# Side-chain recognition between a minibinder and a MarR regulator

The target is a DNA-binding transcriptional regulator of the MarR family from Saccharopolyspora.

Target sequence: MAAGDVAASPPLTRTLARAARAVTASVEQVVRPEGLTFDQWLVVETLAAEGSLAMAELGERTMITGPTLTRLVDRLVTTALVYREVDPADRRKVMVHLSRRGEALHRAVAPKVAEVEQHLLGGLKRAGAVLEALEGMAER

Starting binder sequence: SLEERAEAALQRFKTLQAQAKTPEEYAEANAAFDEYIALEGRMLLYLEVTEADLAKLEKLLAEFLKYKYARKPVPESLVEAIMQLFASIVKANQ

Predicted structure:
Amino acid sequence: MAAGDVAASPPLTRTLARAARAVTASVEQVVRPEGLTFDQWLVVETLAAEGSLAMAELGERTMITGPTLTRLVDRLVTTALVYREVDPADRRKVMVHLSRRGEALHRAVAPKVAEVEQHLLGGLKRAGAVLEALEGMAER
Amino acid sequence: SLEERAEAALQRFKTLQAQAKTPEEYAEANAAFDEYIALEGRMLLYLEVTEADLAKLEKLLAEFLKYKYARKPVPESLVEAIMQLFASIVKANQ
């Protein structure tokens, strides 16, 4: 990151932060009429894609942890989109499951989110390579 | 069974809350009630639940969350309202 690099291209951190906010805002406009915040959608989508997860795993996959994730899951339980299963042998282990209602909501909303994402990707040259690069960076 | 586990969780909640004096002890009691709610909710997966009943449940559970987050005793009337709503949903499906 030399001074010349800054003059010729935008800083990585600011560029990613702005892109993430724009993508989040676009997706939120689609999920909010369905009664979801972006983070609630992220939880629902993660469970739909990966199956039931322990709270710790769900936190790792969504990058939402601690009391914030607990409150998000609590809200999803109140709307019957997910449910918890406490291991009878270990009350500290809590599995989170997508309910039948949660699965139905995901099926209804996922195509709408995918359409927004395809629109955003359609503006990019080599969208596939960009997504692979970003995924690789996130897994570091 | 889920019914037996839910009843056990409810009884544990009642015992813990009756003895609780500190926020930490209320949090333990509230976790037992949360377990009761989770078990009852799993039983609902096998039932037809109207949108009206889901809205009522959401309202009551949101109220419970206020006590859970505050680490305070859950009012007896709220406990009873939640229990009665679960029971009425089951009865409507028989």
């Amino acid at each position: 990151m030399a001074a010349g690099d800054v003059a010729a291209s935008p800083p990585l951190t600011r560029t990613l932060a702005r892109a993430a906010r724009a993508v989040t805002a676009s997706v939120e406009q689609v999920v909010r009429p369905e009664g979801l915040t972006f983070d609630q959608w992220l939880v629902v989508e993660t469970l739909a894609a990966e199956g039931s997860l322990a709270m710790a795993e769900l936190g790792e996959r969504t990058m939402i942890t601690g009391p914030t994730l607990t409150r998000l899951v609590d809200r999803l339980v109140t709307t019957a989109l997910v449910y918890r299963e406490v291991d009878p042998a270990d009350r500290r282990k809590v599995m989170v499951h997508l309910s039948r209602r949660g699965e139905a909501l995901h099926r209804a909303v996922a195509p709408k989110v995918a359409e927004v994402e395809q629109h955003l990707l359609g503006g990019l040259k080599r969208a596939g390579a960009v997504l692979e690069a970003l995924e690789g960076m996130a897994e570091r | 069974s889920l019914e037996e586990r839910a009843e056990a969780a409810l009884q544990r909640f009642k015992t813990l809350q009756a003895q609780a004096k500190t926020p930490e002890e209320y949090a333990e009691a509230n976790a037992a009630f949360d377990e009761y709610i989770a078990l009852e909710g799993r039983m609902l997966l096998y039932l037809e639940v109207t949108e009206a009943d889901l809205a009522k449940l959401e309202k009551l559970l949101a109220e419970f969350l206020k006590y859970k987050y505050a680490r305070k005793p859950v009012p007896e009337s709220l406990v009873e309202a939640i229990m009665q709503l679960f029971a009425s949903i089951v009865k409507a499906n028989q």

All structures and changes in binding described here are computed predictions, not laboratory measurements.

## The second helix, facing target R84 and R91

The first candidate carries E35->L in the binder's second helix, a swap predicted to be harmful for binding. E35 forms a salt bridge with target R91, which leucine cannot do. That loss may be the cause, but the variant cannot be placed reliably on the target. The starting design remains the parent sequence, the best so far and the one on which the next swap is made.

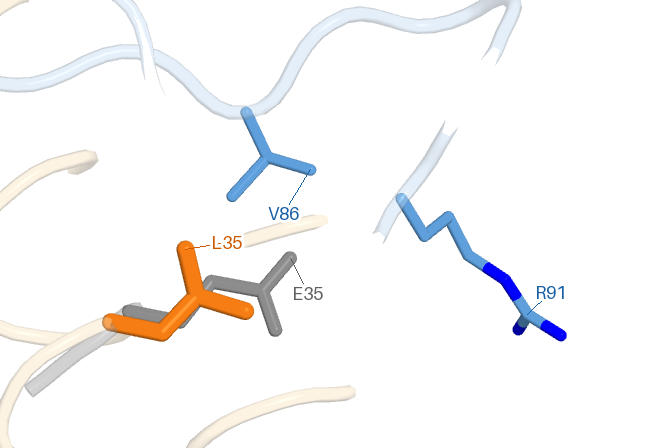
E35->L is shown with target V86 and R91, with the old side chain in gray, the new one in orange and the target's residues in blue. Only one of the repeated predictions is pictured each time, with dashes for its possible hydrogen bonds; the text follows the consensus of the predictions, so the two can differ.

The A38->N variant is predicted to perform better than the parent sequence, and replaces it. Alanine and asparagine both rest against target R84, so the contacts alone do not explain the gain. A somewhat longer, polar side chain may simply suit the surroundings of that arginine.

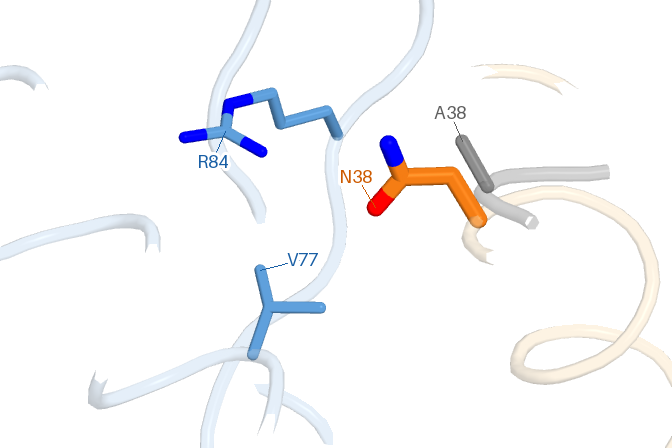
A38->N is shown with target V77 and R84.

## The third helix, facing target D74

The sequence containing L65->R is expected to bind far more loosely, and is set aside. Binder L65 lies against target D74 and T78, whereas the arginine variant has no dependable modelled position. Although D74 offers an opposite charge, this site seems to prefer a compact nonpolar side chain.

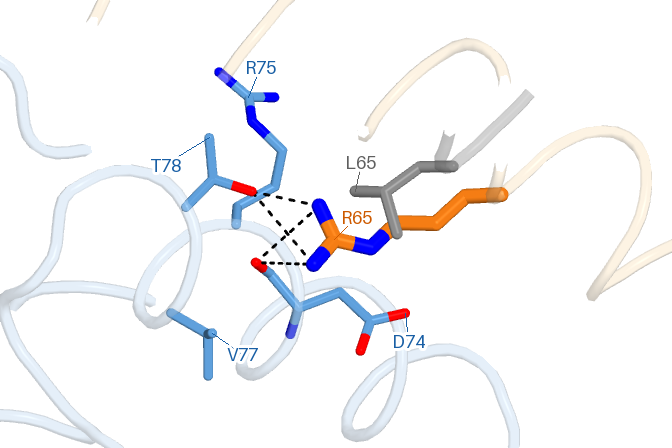
L65->R is shown with target D74, R75, V77 and T78.

Modelled with the target, the Y69->A variant appears to be a much weaker binder. In the parent, Y69 packs against target R71 and D74 and hydrogen-bonds to D74. Alanine has neither the ring nor the hydroxyl, a plausible cause of the decline, although the variant's own contacts are uncertain.

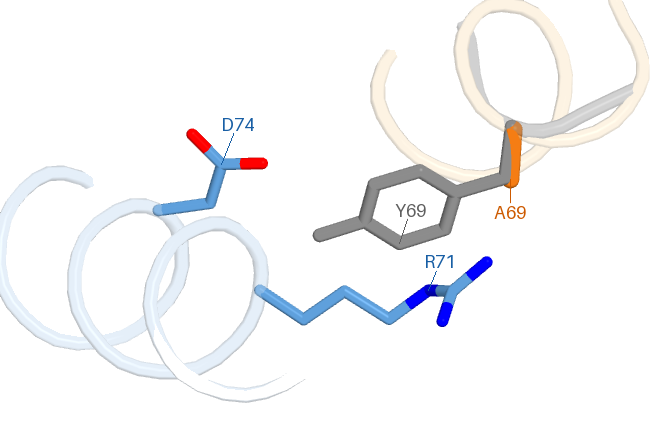
Y69->A, laid onto the parent's pose, is shown with target R71 and D74.

At the same position, Y69->E is predicted to be very harmful for binding. Glutamate gives up the aromatic surface and would bring a negative charge near target D74. No trustworthy arrangement of the complex emerges to confirm that repulsion, and the parent keeps its tyrosine.

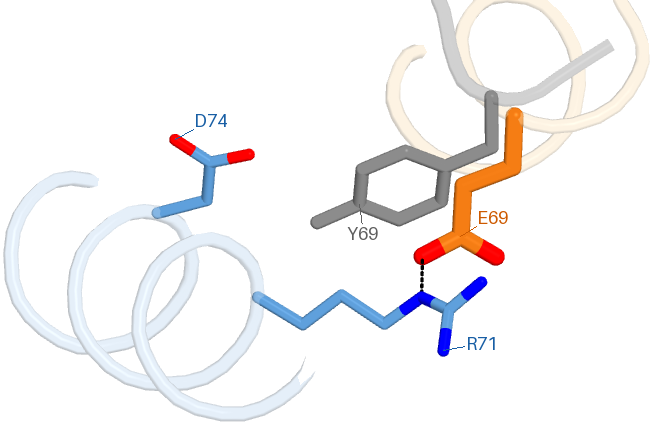
Y69->E is shown with target R71 and D74.

The K68->N variant is computed to perform far worse than the parent sequence. Binder K68 forms a salt bridge with target D74 while lying near the like charge of target R84. Asparagine removes both the attraction and the repulsion, and the outcome suggests that the attraction matters more, though the variant's placement is unresolved. K68 stays.

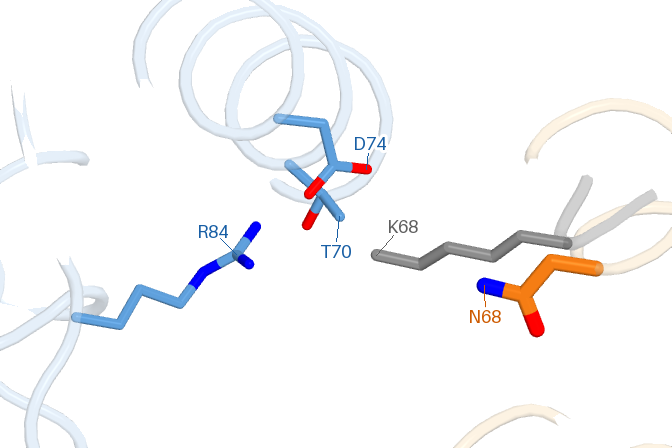
K68->N is shown with target T70, D74 and R84.

## The third helix, along target R101 and T78

The sequence containing L54->Y is predicted to bind far more tightly, and becomes the parent. Leucine touches only target R101, while tyrosine keeps that contact and also reaches A80 in a target loop. Aromatic rings pack well against arginine, and the larger side chain probably fills space that leucine leaves open.

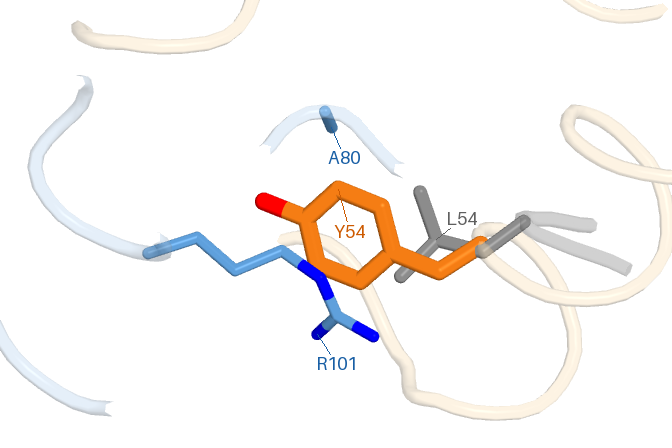
L54->Y is shown with target A80 and R101.

In the modelled complex, the E51->Q variant appears to be a weaker binder. The salt bridge from binder E51 to target R101 becomes a hydrogen bond. Since glutamine has nearly the same shape as glutamate, the negative charge is probably what counts here, and E51 is retained.

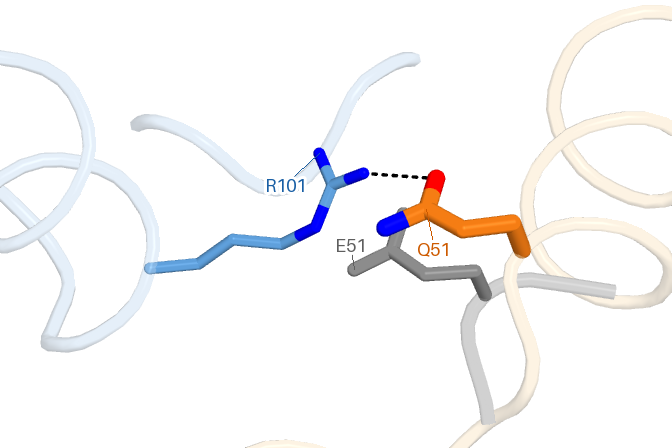
E51->Q is shown with target R101.

For predicted binding, A62->L is of little consequence. Alanine only grazes target R75 and T78, and leucine packs against both. Elsewhere, binder R42 stops packing against target E85, so a gain and a loss may offset each other. The swap is not carried forward.

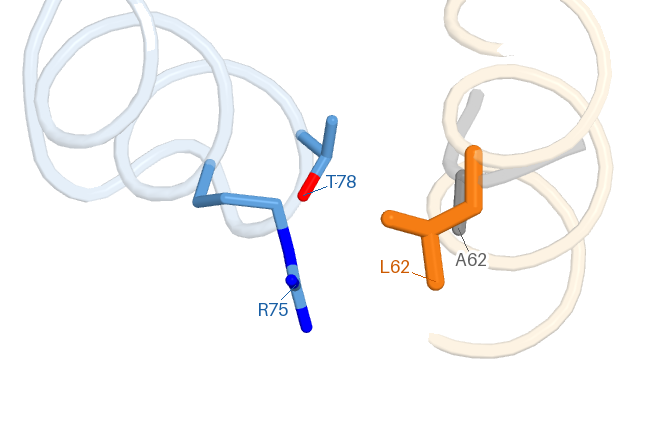
A62->L is shown with target R75 and T78.

## The target's helix and strand, from R75 to V86

The G41->I variant is predicted to outperform the parent sequence, and takes its place. Glycine, in the binder's second helix, makes no steady contact, whereas isoleucine meets target V77, A80 and Y83, spanning a helix, a loop and a strand. Binder L45 also gains packing against target R100, while binder R42 loses its packing against target E85. Covering a largely nonpolar patch is the likely benefit, and replacing glycine may also steady the binder's helix.

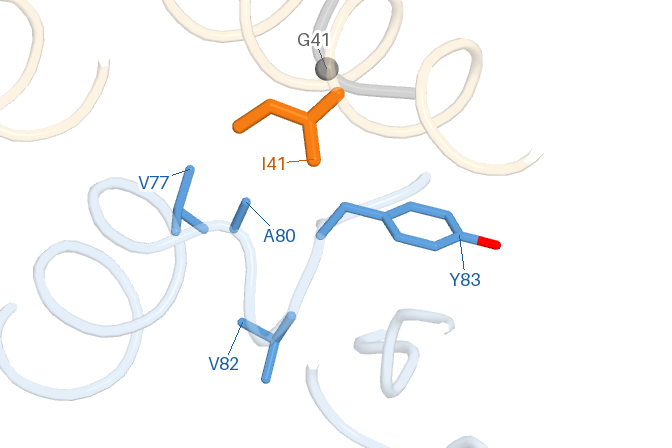
G41->I is shown with target V77, A80, V82 and Y83.

With A62->L added to this new parent, the sequence is expected to bind about as tightly as before. Leucine again turns a glancing approach to target R75 and T78 into packing, and again is not kept. The same result in two backgrounds suggests that extra contact at this spot is worth little.

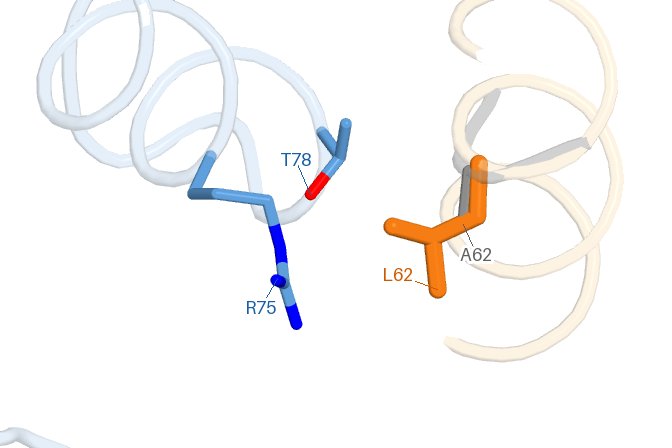
A62->L is shown beside target R75 and T78.

The E35->L variant, modelled this time on the current parent, seems no different as a binder and is not adopted. The salt bridge to target R91 disappears, and leucine merely brushes target V86. The same swap is unfavorable in the starting design, so the contacts added since may make this bridge dispensable.

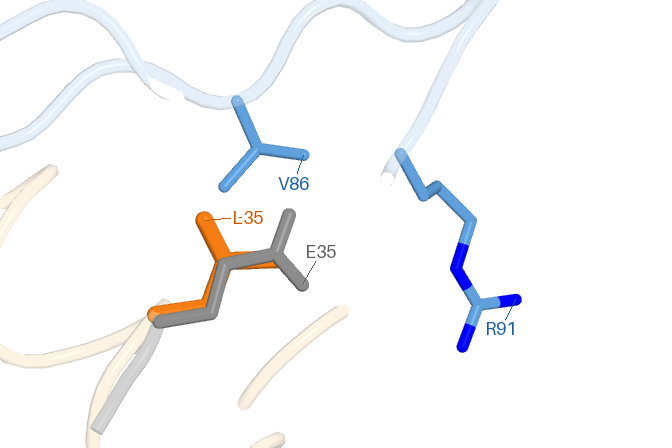
E35->L is shown with target V86 and R91.

## The second helix, along target Y83, R84 and R100

The swap N38->M is predicted to harm binding. In the present parent, N38 both packs against target R84 and hydrogen-bonds to its backbone. Methionine touches target V77, Y83 and R84 but gives up that bond, while binder I41 loses its packing with target Y83 and binder L45 with target R100. The wider contact apparently cannot repay these losses, and N38 stays.

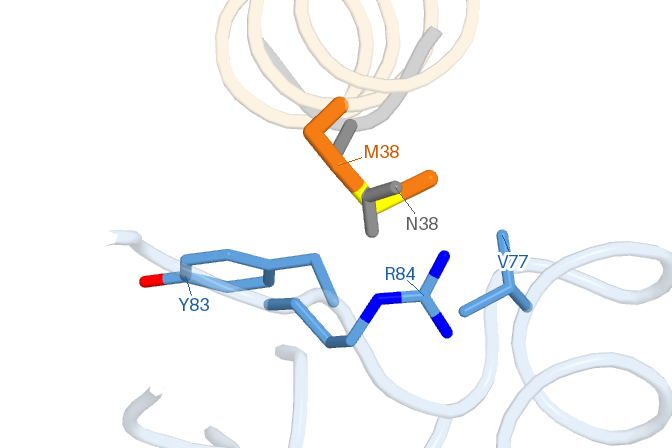
N38->M is shown with target V77, Y83 and R84.

The R42->H variant is computed to perform on par with the parent sequence. Histidine preserves the packing against target Y83 but loses arginine's salt bridge to target E85. Binder R5 forms a bridge to E85 instead, which may compensate. The parent is unchanged.

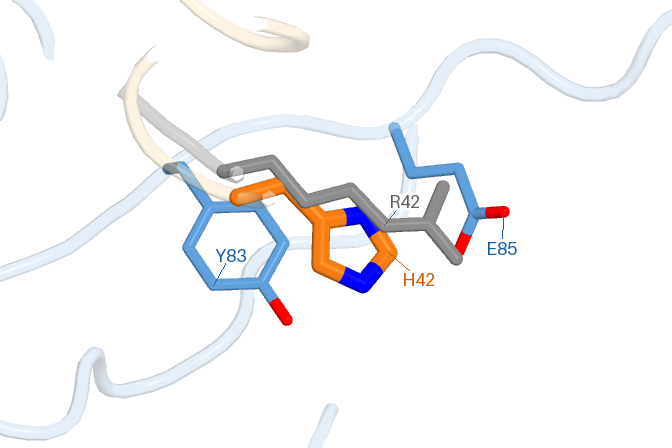
R42->H is shown with target Y83 and E85.

The sequence containing L45->D is predicted to bind more tightly, and becomes the parent. Leucine lies against target Y83, S99 and R100. Aspartate lets go of Y83, keeps the other contacts and adds hydrogen bonding with R100 that involves the backbone of each residue. These bonds probably help, as may a negative charge near target R100 and R101.

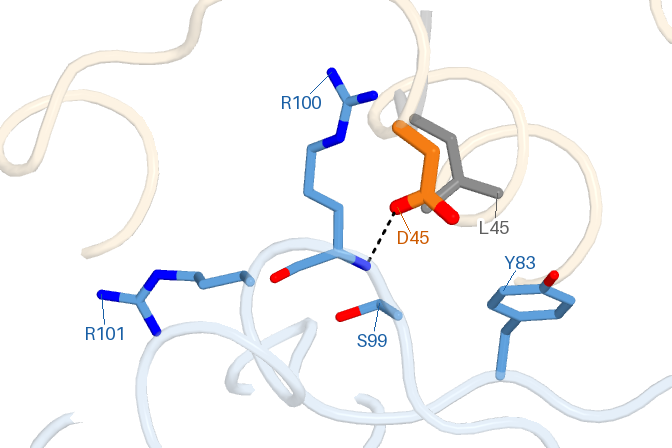
L45->D is shown with target Y83, S99, R100 and R101.

Modelled in the complex, the N38->L variant appears to be a much weaker binder, and is dropped. Leucine packs against target V77 and R84, but its side chain cannot hydrogen-bond to the R84 backbone. Packing is also lost between binder I41 and target Y83, and between binder Y69 and target D74. As with methionine, a bulkier nonpolar residue seems to cost a polar anchor and disturb the fit elsewhere.

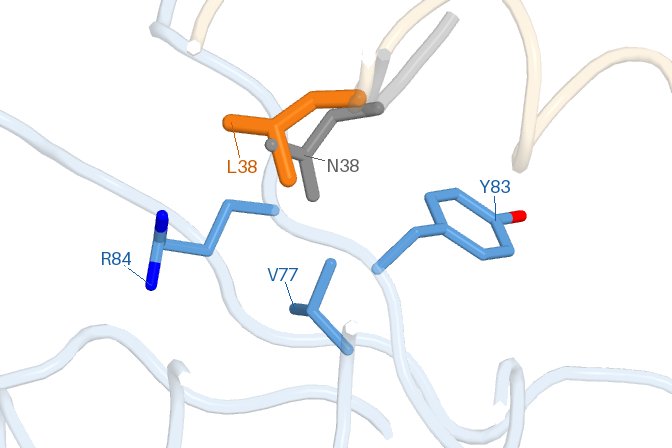
N38->L is shown with target V77, Y83 and R84.

## The third helix, along target R71 to T78

On the current parent, Y69->E is predicted to make little difference to binding, and is not kept. Tyrosine's packing against target R71 and D74 and its hydrogen bond to D74 give way to a like charge near D74. Binder L65 also loses its packing against target T78. These contacts do not explain why an earlier, severe penalty vanishes, but binder Y54, I41 and D45 may now hold the complex well enough to absorb the loss.

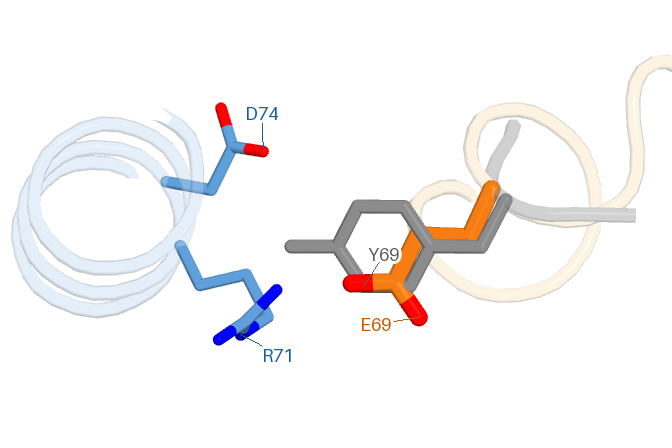
Y69->E is shown beside target R71 and D74.

The L61->V candidate is predicted to perform about as well as the parent sequence, which keeps its leucine. Both side chains rest against target T78, so the smaller nonpolar residue appears sufficient for this contact.

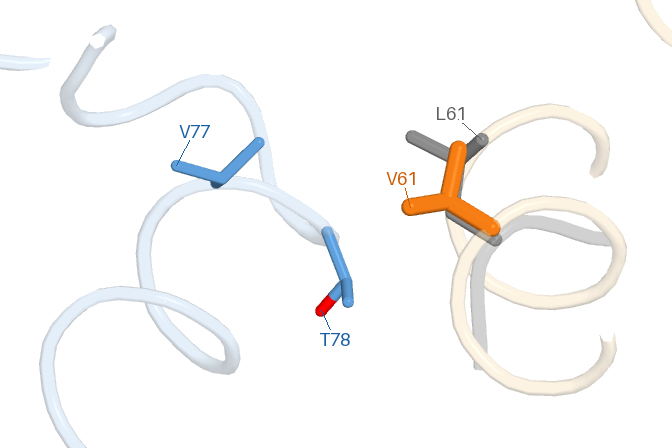
L61->V is shown with target V77 and T78.

The sequence containing Y69->R is expected to bind with much the same tightness, and is not adopted. Arginine still packs against target R71 but loses tyrosine's contacts with target D74, forming no salt bridge despite its charge. Binder L65 again stops packing against target T78. Tolerance of either charge suggests that this parent depends little on position 69.

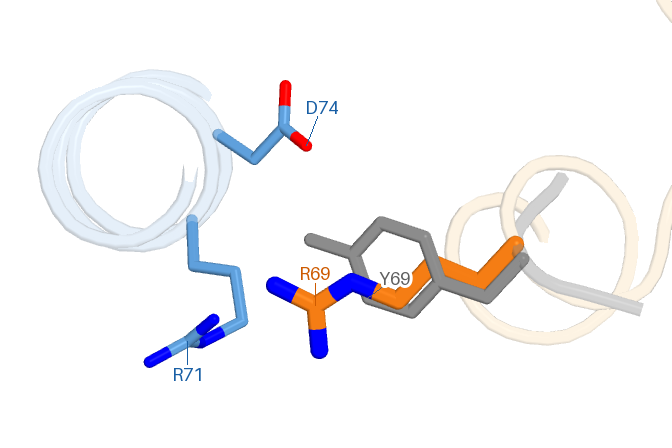
Y69->R is shown with target R71 and D74.

## The whole interface

The best design in the series combines A38->N, G41->I, L45->D and L54->Y. It is predicted to bind far better than the starting design, and its interface is modelled with confidence.

Final binder sequence: SLEERAEAALQRFKTLQAQAKTPEEYAEANAAFDEYINLEIRMLDYLEVTEADYAKLEKLLAEFLKYKYARKPVPESLVEAIMQLFASIVKANQ

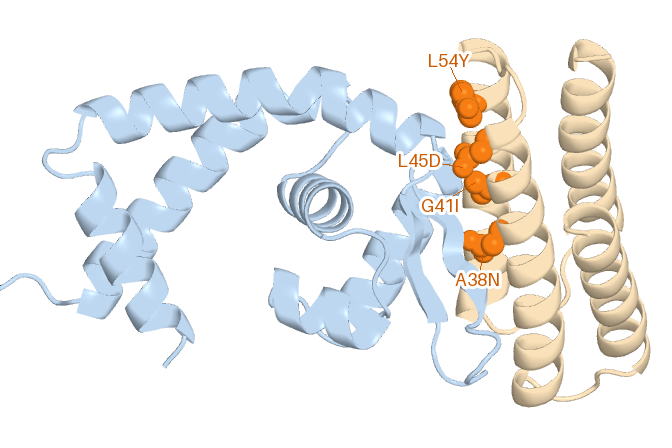
The final complex is shown with the target in pale blue, the binder in pale orange and the side chains that differ from the start as orange spheres.

On the binder's second helix, the predictions favor a nonpolar side chain flanked by short polar ones. Isoleucine at 41 covers target V77, A80 and Y83, while asparagine at 38 and aspartate at 45 hydrogen-bond to the target backbone at R84 and R100, respectively. On the third helix, they favor tyrosine at 54 against target A80 and R101, a negative charge at 51 for target R101, leucine at 65 against target D74 and T78, and lysine at 68 for target D74.

The predictions argue against methionine or leucine at binder position 38 and against neutral glutamine at 51. Arginine at 65 and asparagine at 68 are also best avoided, though each is tested only on an early parent. Binder E35 and Y69 matter in the early designs and become replaceable in the later ones, and positions 42, 61 and 62 accept the swaps tried without benefit. Added bulk alone is a poor guide: the modelled target rewards it around A80, but beside R84 and R100 it prefers side chains that can form hydrogen bonds.